A flat protein edge is hard to grip: this site on the galactitol-specific phosphotransferase enzyme IIB component from Hyphomicrobiales offers an exposed strand, flanked by loops and a helix. A binder must cover nonpolar side chains, satisfy backbone hydrogen-bonding groups and accommodate both acids and lysines. All structures and binding effects described here come from computation rather than experiment.

Target sequence: MAKQKTVLFACGTGVATSTAVNAAVTEAMKSRGLTFNAMQCKATEVPSLADNVDLIVSTTPISASVTVPVIKGLAFLTGIGKDKALDDIEAELRK

Starting nanobody: QVQLVESGGGLVQPGRSLRLSCAASGYTVSLHDMAWYRQAPGKQRELVASIDAFDRITYADSVKGRFTISRDNGKNTVYLQMNSLKPEDTAVYYCNVTSKKYWGQGTQVTVSS

The predicted pose of the binder on its target:
């Protein structure tokens, strides 16, 4: 069986924003027939966790470079660019 | 399969310009920290310019004001516009995702009269 992908949701200050983004992405991917394992962290914790995840959705910039794809999570709070962000997430999960 | 293919190099006179292209497959360039590096013969590879997934840009001091990194997400391509070229810019130029160890063939830039 194909390994289920892991998505890391990050925000700058607390977990409430990343929880909201996680919920929005989870529901949108479910309607597209996709599931994933979710993790949450502060943006400053991303470099230590990046090797264990397949995709990062962050509302703030990441302080260190990572090789894992990074999606701007602010789109899910503002609505601006949300459709593209969802399409990018779907494409990464289907890889 | 991820591939990054550099092009656009050539032989030019000092003071002229070149535009390098980095075509990507397997990566969506807007989702990654992308960078240009260069290596002159007998020297270590050095970072020239980078652009991250949040559009933050960094340049090496030796190229600030002369080189511009950009990307076209519709073409999934990263560019390096090199103006006011100098002989010390002569090198093989590589495009890569920041922190990746695998390197392609690069594109040769030679600046000579």
């Amino acid at each position: 069986m194909a390994k289920q992908k892991t998505v890391l949701f990050a925000c700058g200050t607390g977990v409430a924003t990343s929880t909201a983004v996680n919920a929005a992405v989870t529901e949108a991917m479910k309607s597209r027939g996709l599931t994933f394992n979710a993790m949450q962290c502060k943006a400053t914790e991303v470099p230590s966790l990046a090797d264990n995840v397949d995709l990062i959705v962050s509302t703030t910039p990441i302080s260190a470079s990572v090789t894992v794809p990074v999606i701007k999570g602010l789109a899910f709070l503002t609505g601006i660019g949300k459709d593209k962000a969802l399409d990018d997430i779907e494409a990464e999960l289907r890889k | 399969q991820v591939q990054l293919v550099e092009s656009g190099g050539g032989l030019v006179q000092p003071g002229r310009s070149l535009r390098l292209s980095c075509a990507a497959s397997g990566y969506t360039v807007s989702l990654h920290d992308m960078a240009w590096y260069r290596q002159a013969p007998g020297k270590q590879r050095e970072l020239v310019a980078s652009i991250d997934a949040f559009d933050r840009i960094t340049y090496a001091d030796s190229v600030k004001g002369r080189f511009t990194i950009s990307r076209d997400n519709g073409k999934n391509t990263v560019y390096l516009q090199m103006n006011s070229l100098k002989p010390e810019d002569t090198a093989v130029y590589y495009c890569n995702v920041t922190s990746k160890k695998y390197w392609g063939q690069g594109t040769q830039v030679t600046v000579s009269s």

Numbering is sequential along each chain, not by an antibody scheme. The nanobody's CDR1 lies along the target's strand at V70 and I71, while CDR2 reaches the target's loop around P61. Every replacement is in the nanobody, and the starting design serves as the current lead.

## Trial 1: G26Y

G26Y, in CDR1, has a strongly negative predicted effect. The glycine only grazes target K95, and with tyrosine the complex cannot be placed reliably. So marginal a starting contact does not explain the result.

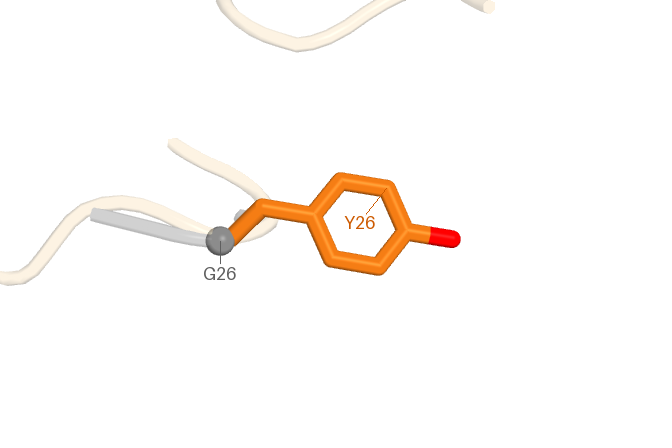
G26Y overlaid on the earlier pose, with no target residue near enough to draw; close-ups show old side chains gray, new ones orange and target residues blue. In every panel, a dashed line is a polar contact in that particular model; the description keeps to bonds found in a majority of the models.

## Trial 2: R56T

With R56T in CDR2, predicted affinity decreases sharply. Arginine rests against target P61 and hydrogen-bonds to the backbone of I62, whereas the threonine variant has no dependable pose. Threonine is probably too short to reach that loop.

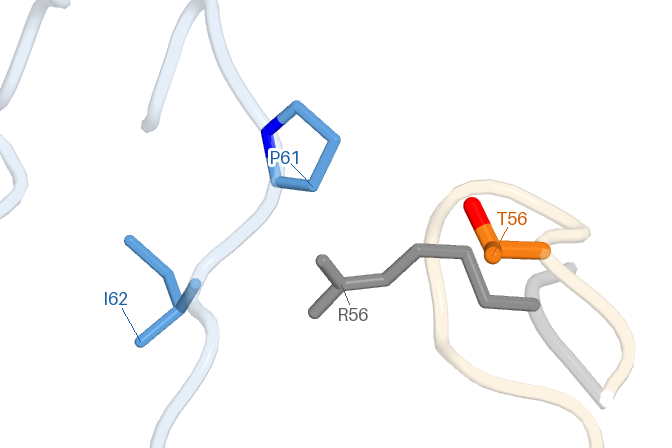
R56T beside target P61 and I62.

## Trial 3: H32N and F54L

Pairing H32N with F54L brings a large predicted loss. In CDR1, H32 bonds to the target's T67 backbone and touches P69; in CDR2, F54 covers target S58, T60, P61, V70 and K72. Removing both rings leaves the binding mode uncertain, and neither replacement can be singled out.

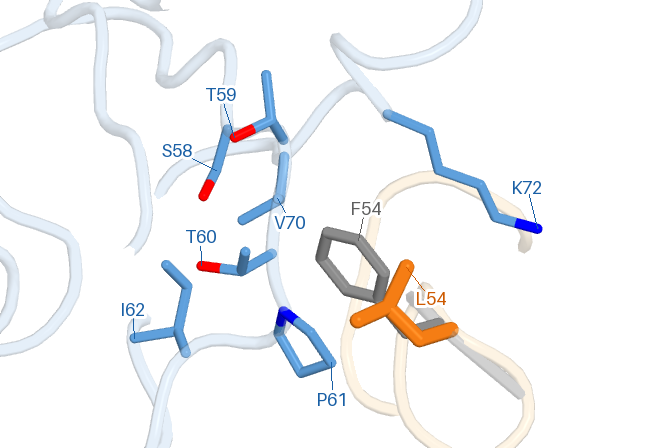
F54L overlaid on the earlier pose, near target T60, P61, V70 and K72.

## Trial 4: A53V

Predicted affinity increases with A53V, and this variant becomes the current lead. Both residues sit against target V70, but valine's extra methyl groups plausibly cover that nonpolar side chain more fully. The gain comes even though nanobody H32 loses its bond to the target's T67 backbone.

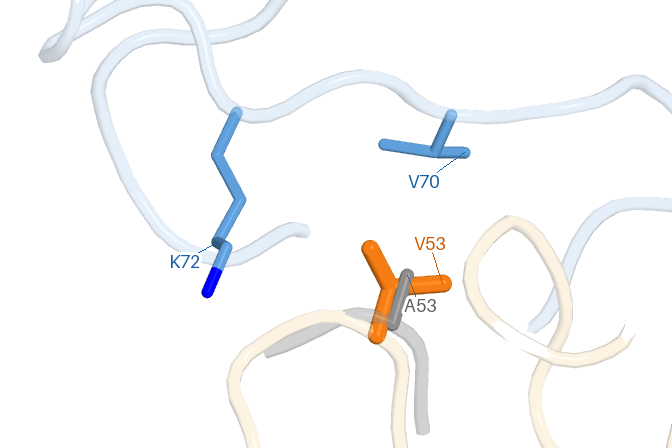
A53V beside target V70 and K72.

## Trial 5: F54W and S99N

F54W with S99N gives a predicted gain, and both are carried forward. Tryptophan gives up target S58 but adds I62, keeping T60, P61, V70 and K72. Position 99, in CDR3, stays peripheral: serine brushes target S65 and T67, asparagine only T67.

Elsewhere, nanobody V53 now meets target K72, the G26 backbone bonds to target K95, and nanobody D55 loses its salt bridge to K72. The broader ring is an attractive explanation, but this trial cannot separate the two replacements.

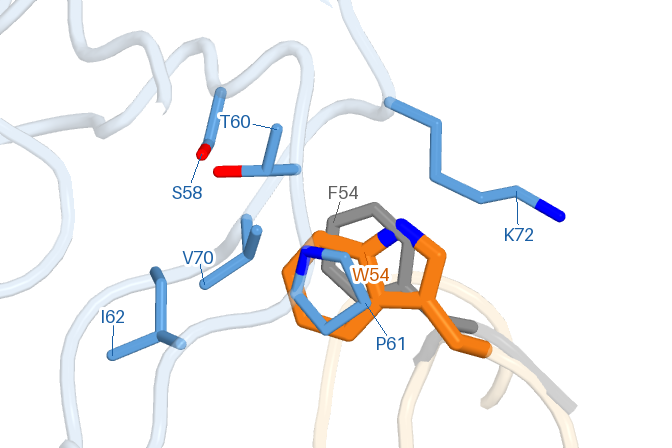
F54W among target S58, T60, P61, I62, V70 and K72.

## Trial 6: D33E

D33E, in CDR1, leaves predicted affinity essentially unchanged and is not kept. Either acid hydrogen-bonds to target S65, so the extra methylene seems to be accommodated. Nanobody H32 regains its bond to the target's T67 backbone, without evident benefit.

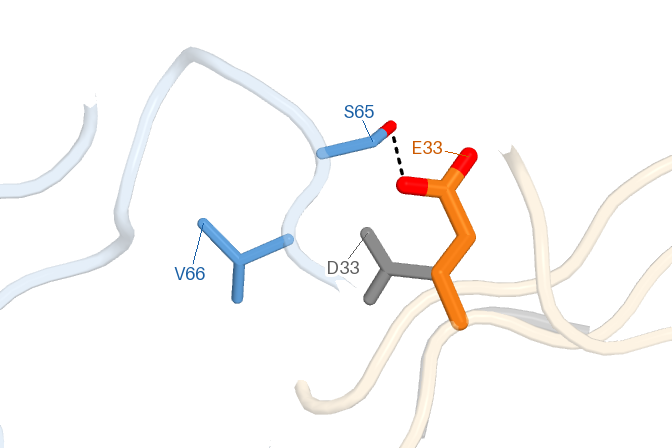
D33E beside target S65 and V66.

## Trial 7: R56W

The R56W variant is expected to be a weaker binder. In the current lead, arginine still leans on target P61, while tryptophan makes no persistent target contact. Together with the threonine result, this suggests that a long, flexible chain suits the position.

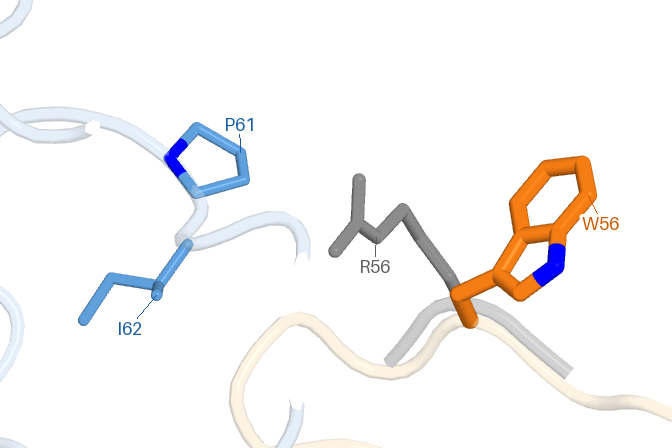
R56W beside target P61 and I62.

## Trial 8: L31P

For L31P, in CDR1, the predicted effect is strongly negative. Leucine nestles among target P69, V70, I71, D88 and E92, and its backbone hydrogen-bonds to that of V70. With proline, no convincing complex emerges. Lacking an amide hydrogen and restricting the backbone, proline probably disrupts this strand pairing.

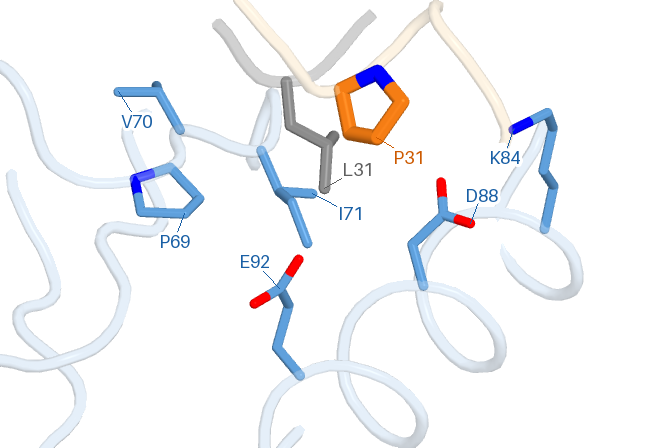
L31P near target P69, V70, I71, D88 and E92.

## Trial 9: W54F

Reverting with W54F decreases predicted affinity. Phenylalanine recovers target S58 but loses I62 and V70. Nanobody D55 regains its salt bridge to target K72, while the V53 contact with K72 and the G26 bond to target K95 disappear. Because N99 remains, this isolates tryptophan's advantage, and the packing it supports appears to outweigh the salt bridge.

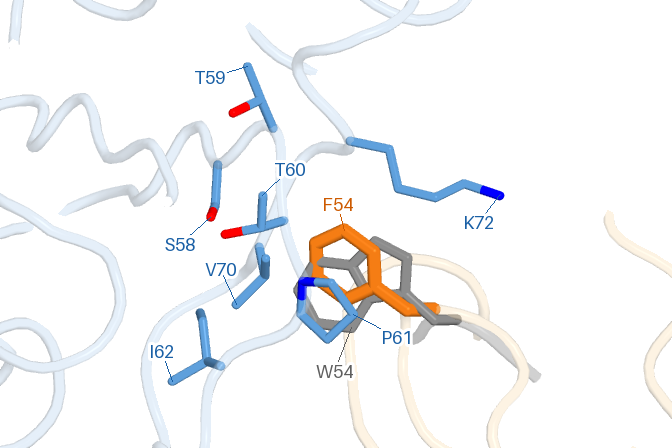
W54F among target S58, T60, P61, I62, V70 and K72.

## Trial 10: V53P and W54G

V53P combined with W54G produces a severe predicted loss. These neighbors cover the target from T60, P61 and I62 across to V70 and K72, and the variant finds no reliable placement. Glycine removes the ring while proline constrains the loop; either or both could be responsible.

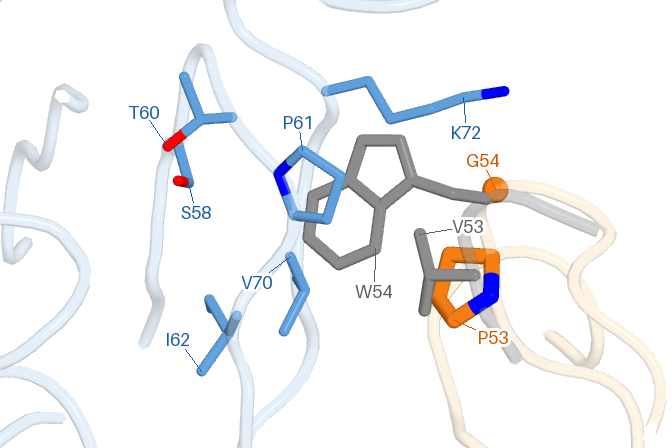
V53P and W54G overlaid on the earlier pose, near target P61, I62, V70 and K72.

## Trial 11: D33H and W54F

The predicted effect of D33H with W54F is negative. Histidine trades the bond to target S65 for contact with A64 and its backbone. Phenylalanine again exchanges target I62 for S58, and nanobody L31 and V53 lose their packing against target V70 and K72, respectively. W54F alone already gives a predicted loss, so histidine need not be at fault.

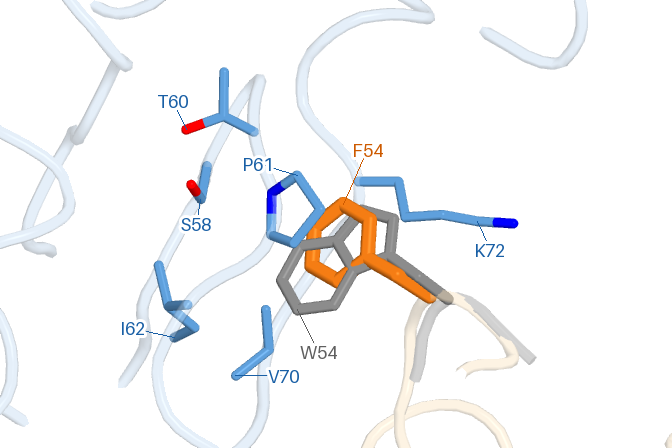
W54F near target S58, T60, P61, I62, V70 and K72.

## Trial 12: L31K and W54M

With L31K and W54M, the nanobody is expected to be a much weaker binder, and its pose becomes uncertain. A charge replaces the leucine beside target I71, and a flexible chain replaces the ring over target P61. Both main packing regions change at once, so their contributions cannot be separated.

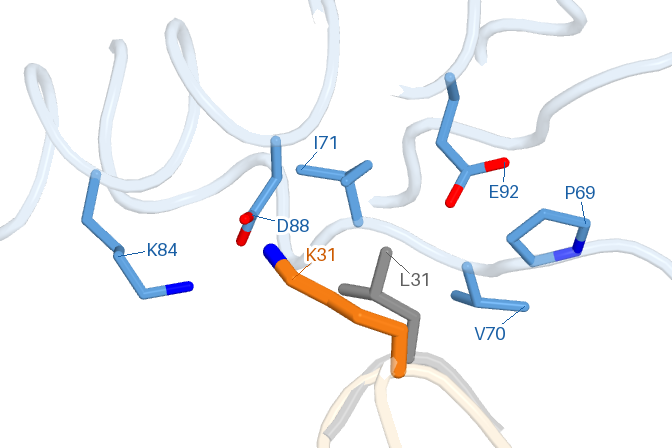
L31K overlaid on the earlier pose, near target V70, I71, D88 and E92.

## Trial 13: W54Y

W54Y causes a steep decrease in predicted affinity. Tryptophan's contacts around target P61 and V70 give way to no trustworthy pose, although phenylalanine retains one here. Aromaticity is evidently insufficient; perhaps tyrosine's hydroxyl is forced into a spot without a suitable partner.

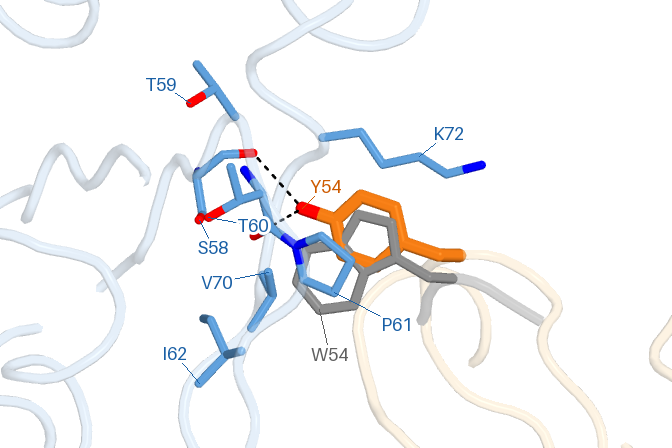
W54Y near target T60, P61, I62, V70 and K72.

## Trial 14: L31R

L31R results in a predicted loss. Arginine preserves the backbone bond to target V70 and forms salt bridges with D88 and E92, but stops packing against V70 and I71 and approaches the like charge of target K95. Nanobody H32 and D33 add contacts with target T67 and S65. The repulsion and reduced nonpolar packing may outweigh these additions, since exposed salt bridges often contribute little.

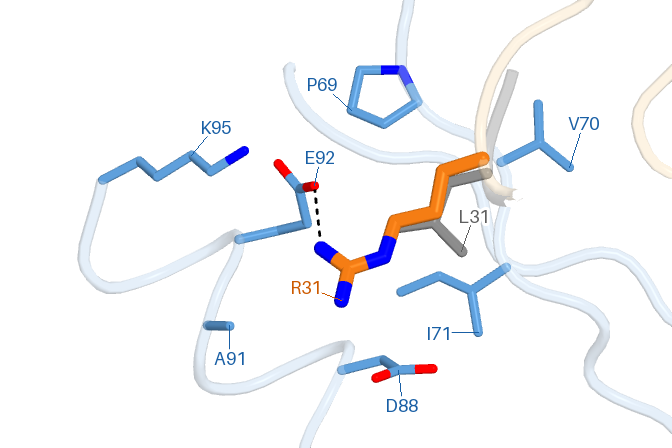
L31R among target V70, I71, D88, E92 and K95.

## Trial 15: G26Y

On the present background, G26Y increases predicted affinity and joins the current lead. The backbone bond to target K95 persists, and the ring now lies against that lysine. Nanobody H32 also bonds to the target's T67 backbone, and D33 packs against target S65.

This reverses the outcome of trial 1. The intervening replacements have brought the position 26 backbone into contact with target K95, which may be what positions the ring usefully.

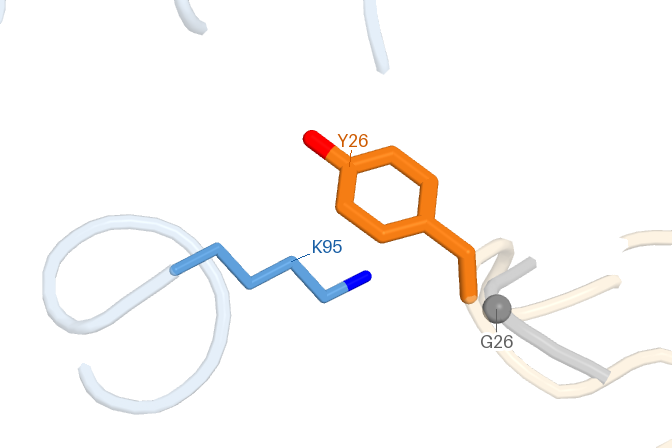
G26Y beside target K95.

## Trial 16: Y27F

Y27F, in CDR1, carries a large predicted loss. Either ring only skims target K95. Nanobody Y26 stops packing against that lysine, while R56 gains a bond to the target's I62 backbone. These contacts hardly explain the size of the effect; the missing hydroxyl might help shape CDR1.

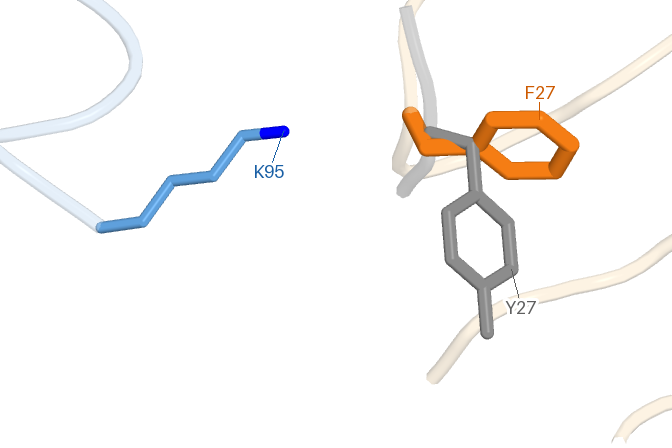
Y27F beside target K95.

## Trial 17: V53L

The predicted effect of V53L is heavily negative. Leucine still touches target V70, but replaces packing against K72 with a backbone hydrogen bond. Meanwhile, nanobody W54 loses target I62 and V70. Valine seems to be the fitting size, with alanine underfilling the space and leucine displacing the neighboring ring.

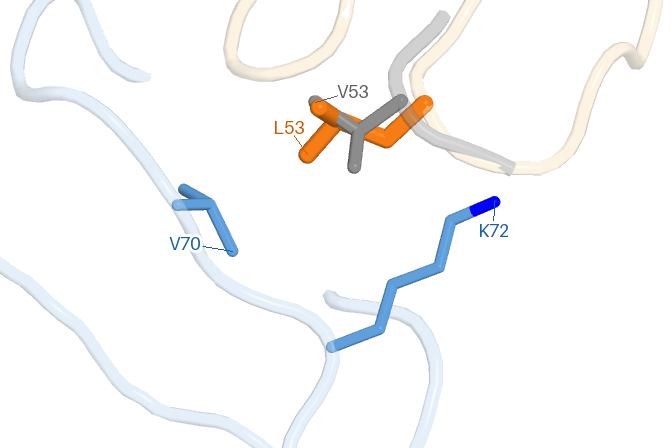
V53L beside target V70 and K72.

## Trial 18: D33L

D33L is neutral for predicted affinity, so aspartate stays. Leucine gives up the hydrogen bond and packing with target S65, and nanobody T98 loses that serine too, while R56 gains a bond to the target's I62 backbone. The S65 contacts therefore look dispensable, or at least readily compensated.

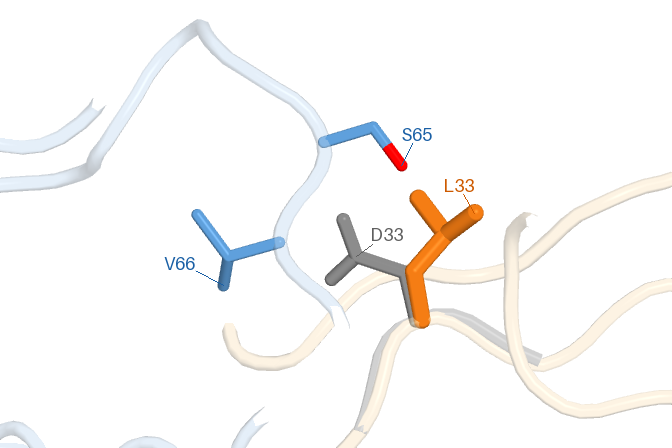
D33L near target S65 and V66.

## Trial 19: L31H

L31H yields a predicted gain and is retained. Histidine no longer packs against target V70, but keeps the backbone bond to it, holds P69, I71, D88 and E92, and adds a hydrogen bond to E92. Nanobody T28 also bonds to target K95. Unlike arginine, the compact and probably neutral ring engages an acid without abandoning target I71, which may explain its advantage.

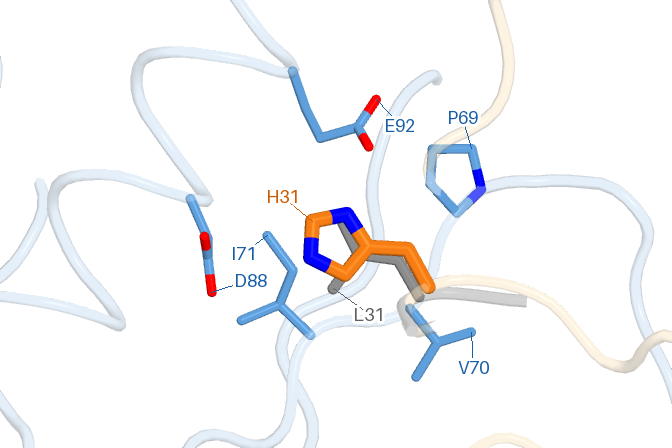
L31H among target P69, V70, I71, D88 and E92.

## What this target wants

The best design overall carries G26Y, L31H, A53V, F54W and S99N. It has a confidently modelled interface and is expected to be a much stronger binder than the start.

Final nanobody: QVQLVESGGGLVQPGRSLRLSCAASYYTVSHHDMAWYRQAPGKQRELVASIDVWDRITYADSVKGRFTISRDNGKNTVYLQMNSLKPEDTAVYYCNVTNKKYWGQGTQVTVSS

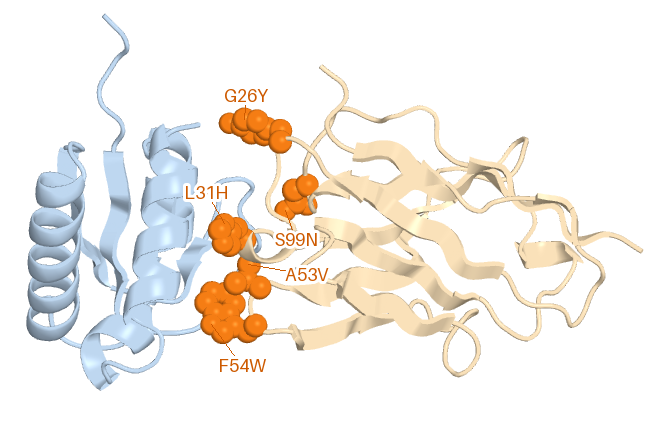
The final complex, with the target pale blue, the nanobody pale orange and side chains differing from the start as orange spheres.

The predictions favor two anchors. Nanobody position 31 needs a backbone that pairs with target V70 and a side chain that packs against I71, preferably histidine, which also bonds to E92. In CDR2, valine at 53 and tryptophan at 54 best cover the target from the P61 loop to V70 and K72. With that pair present, tyrosine at 26 adds packing against target K95.

The predictions also favor keeping Y27 and R56, although neither makes a steady target contact in the final model. Position 33 tolerates glutamate or leucine, and N99 has no demonstrated benefit of its own. They argue against proline or arginine at 31, leucine at 53, phenylalanine or especially tyrosine at 54, and trading close packing for salt bridges.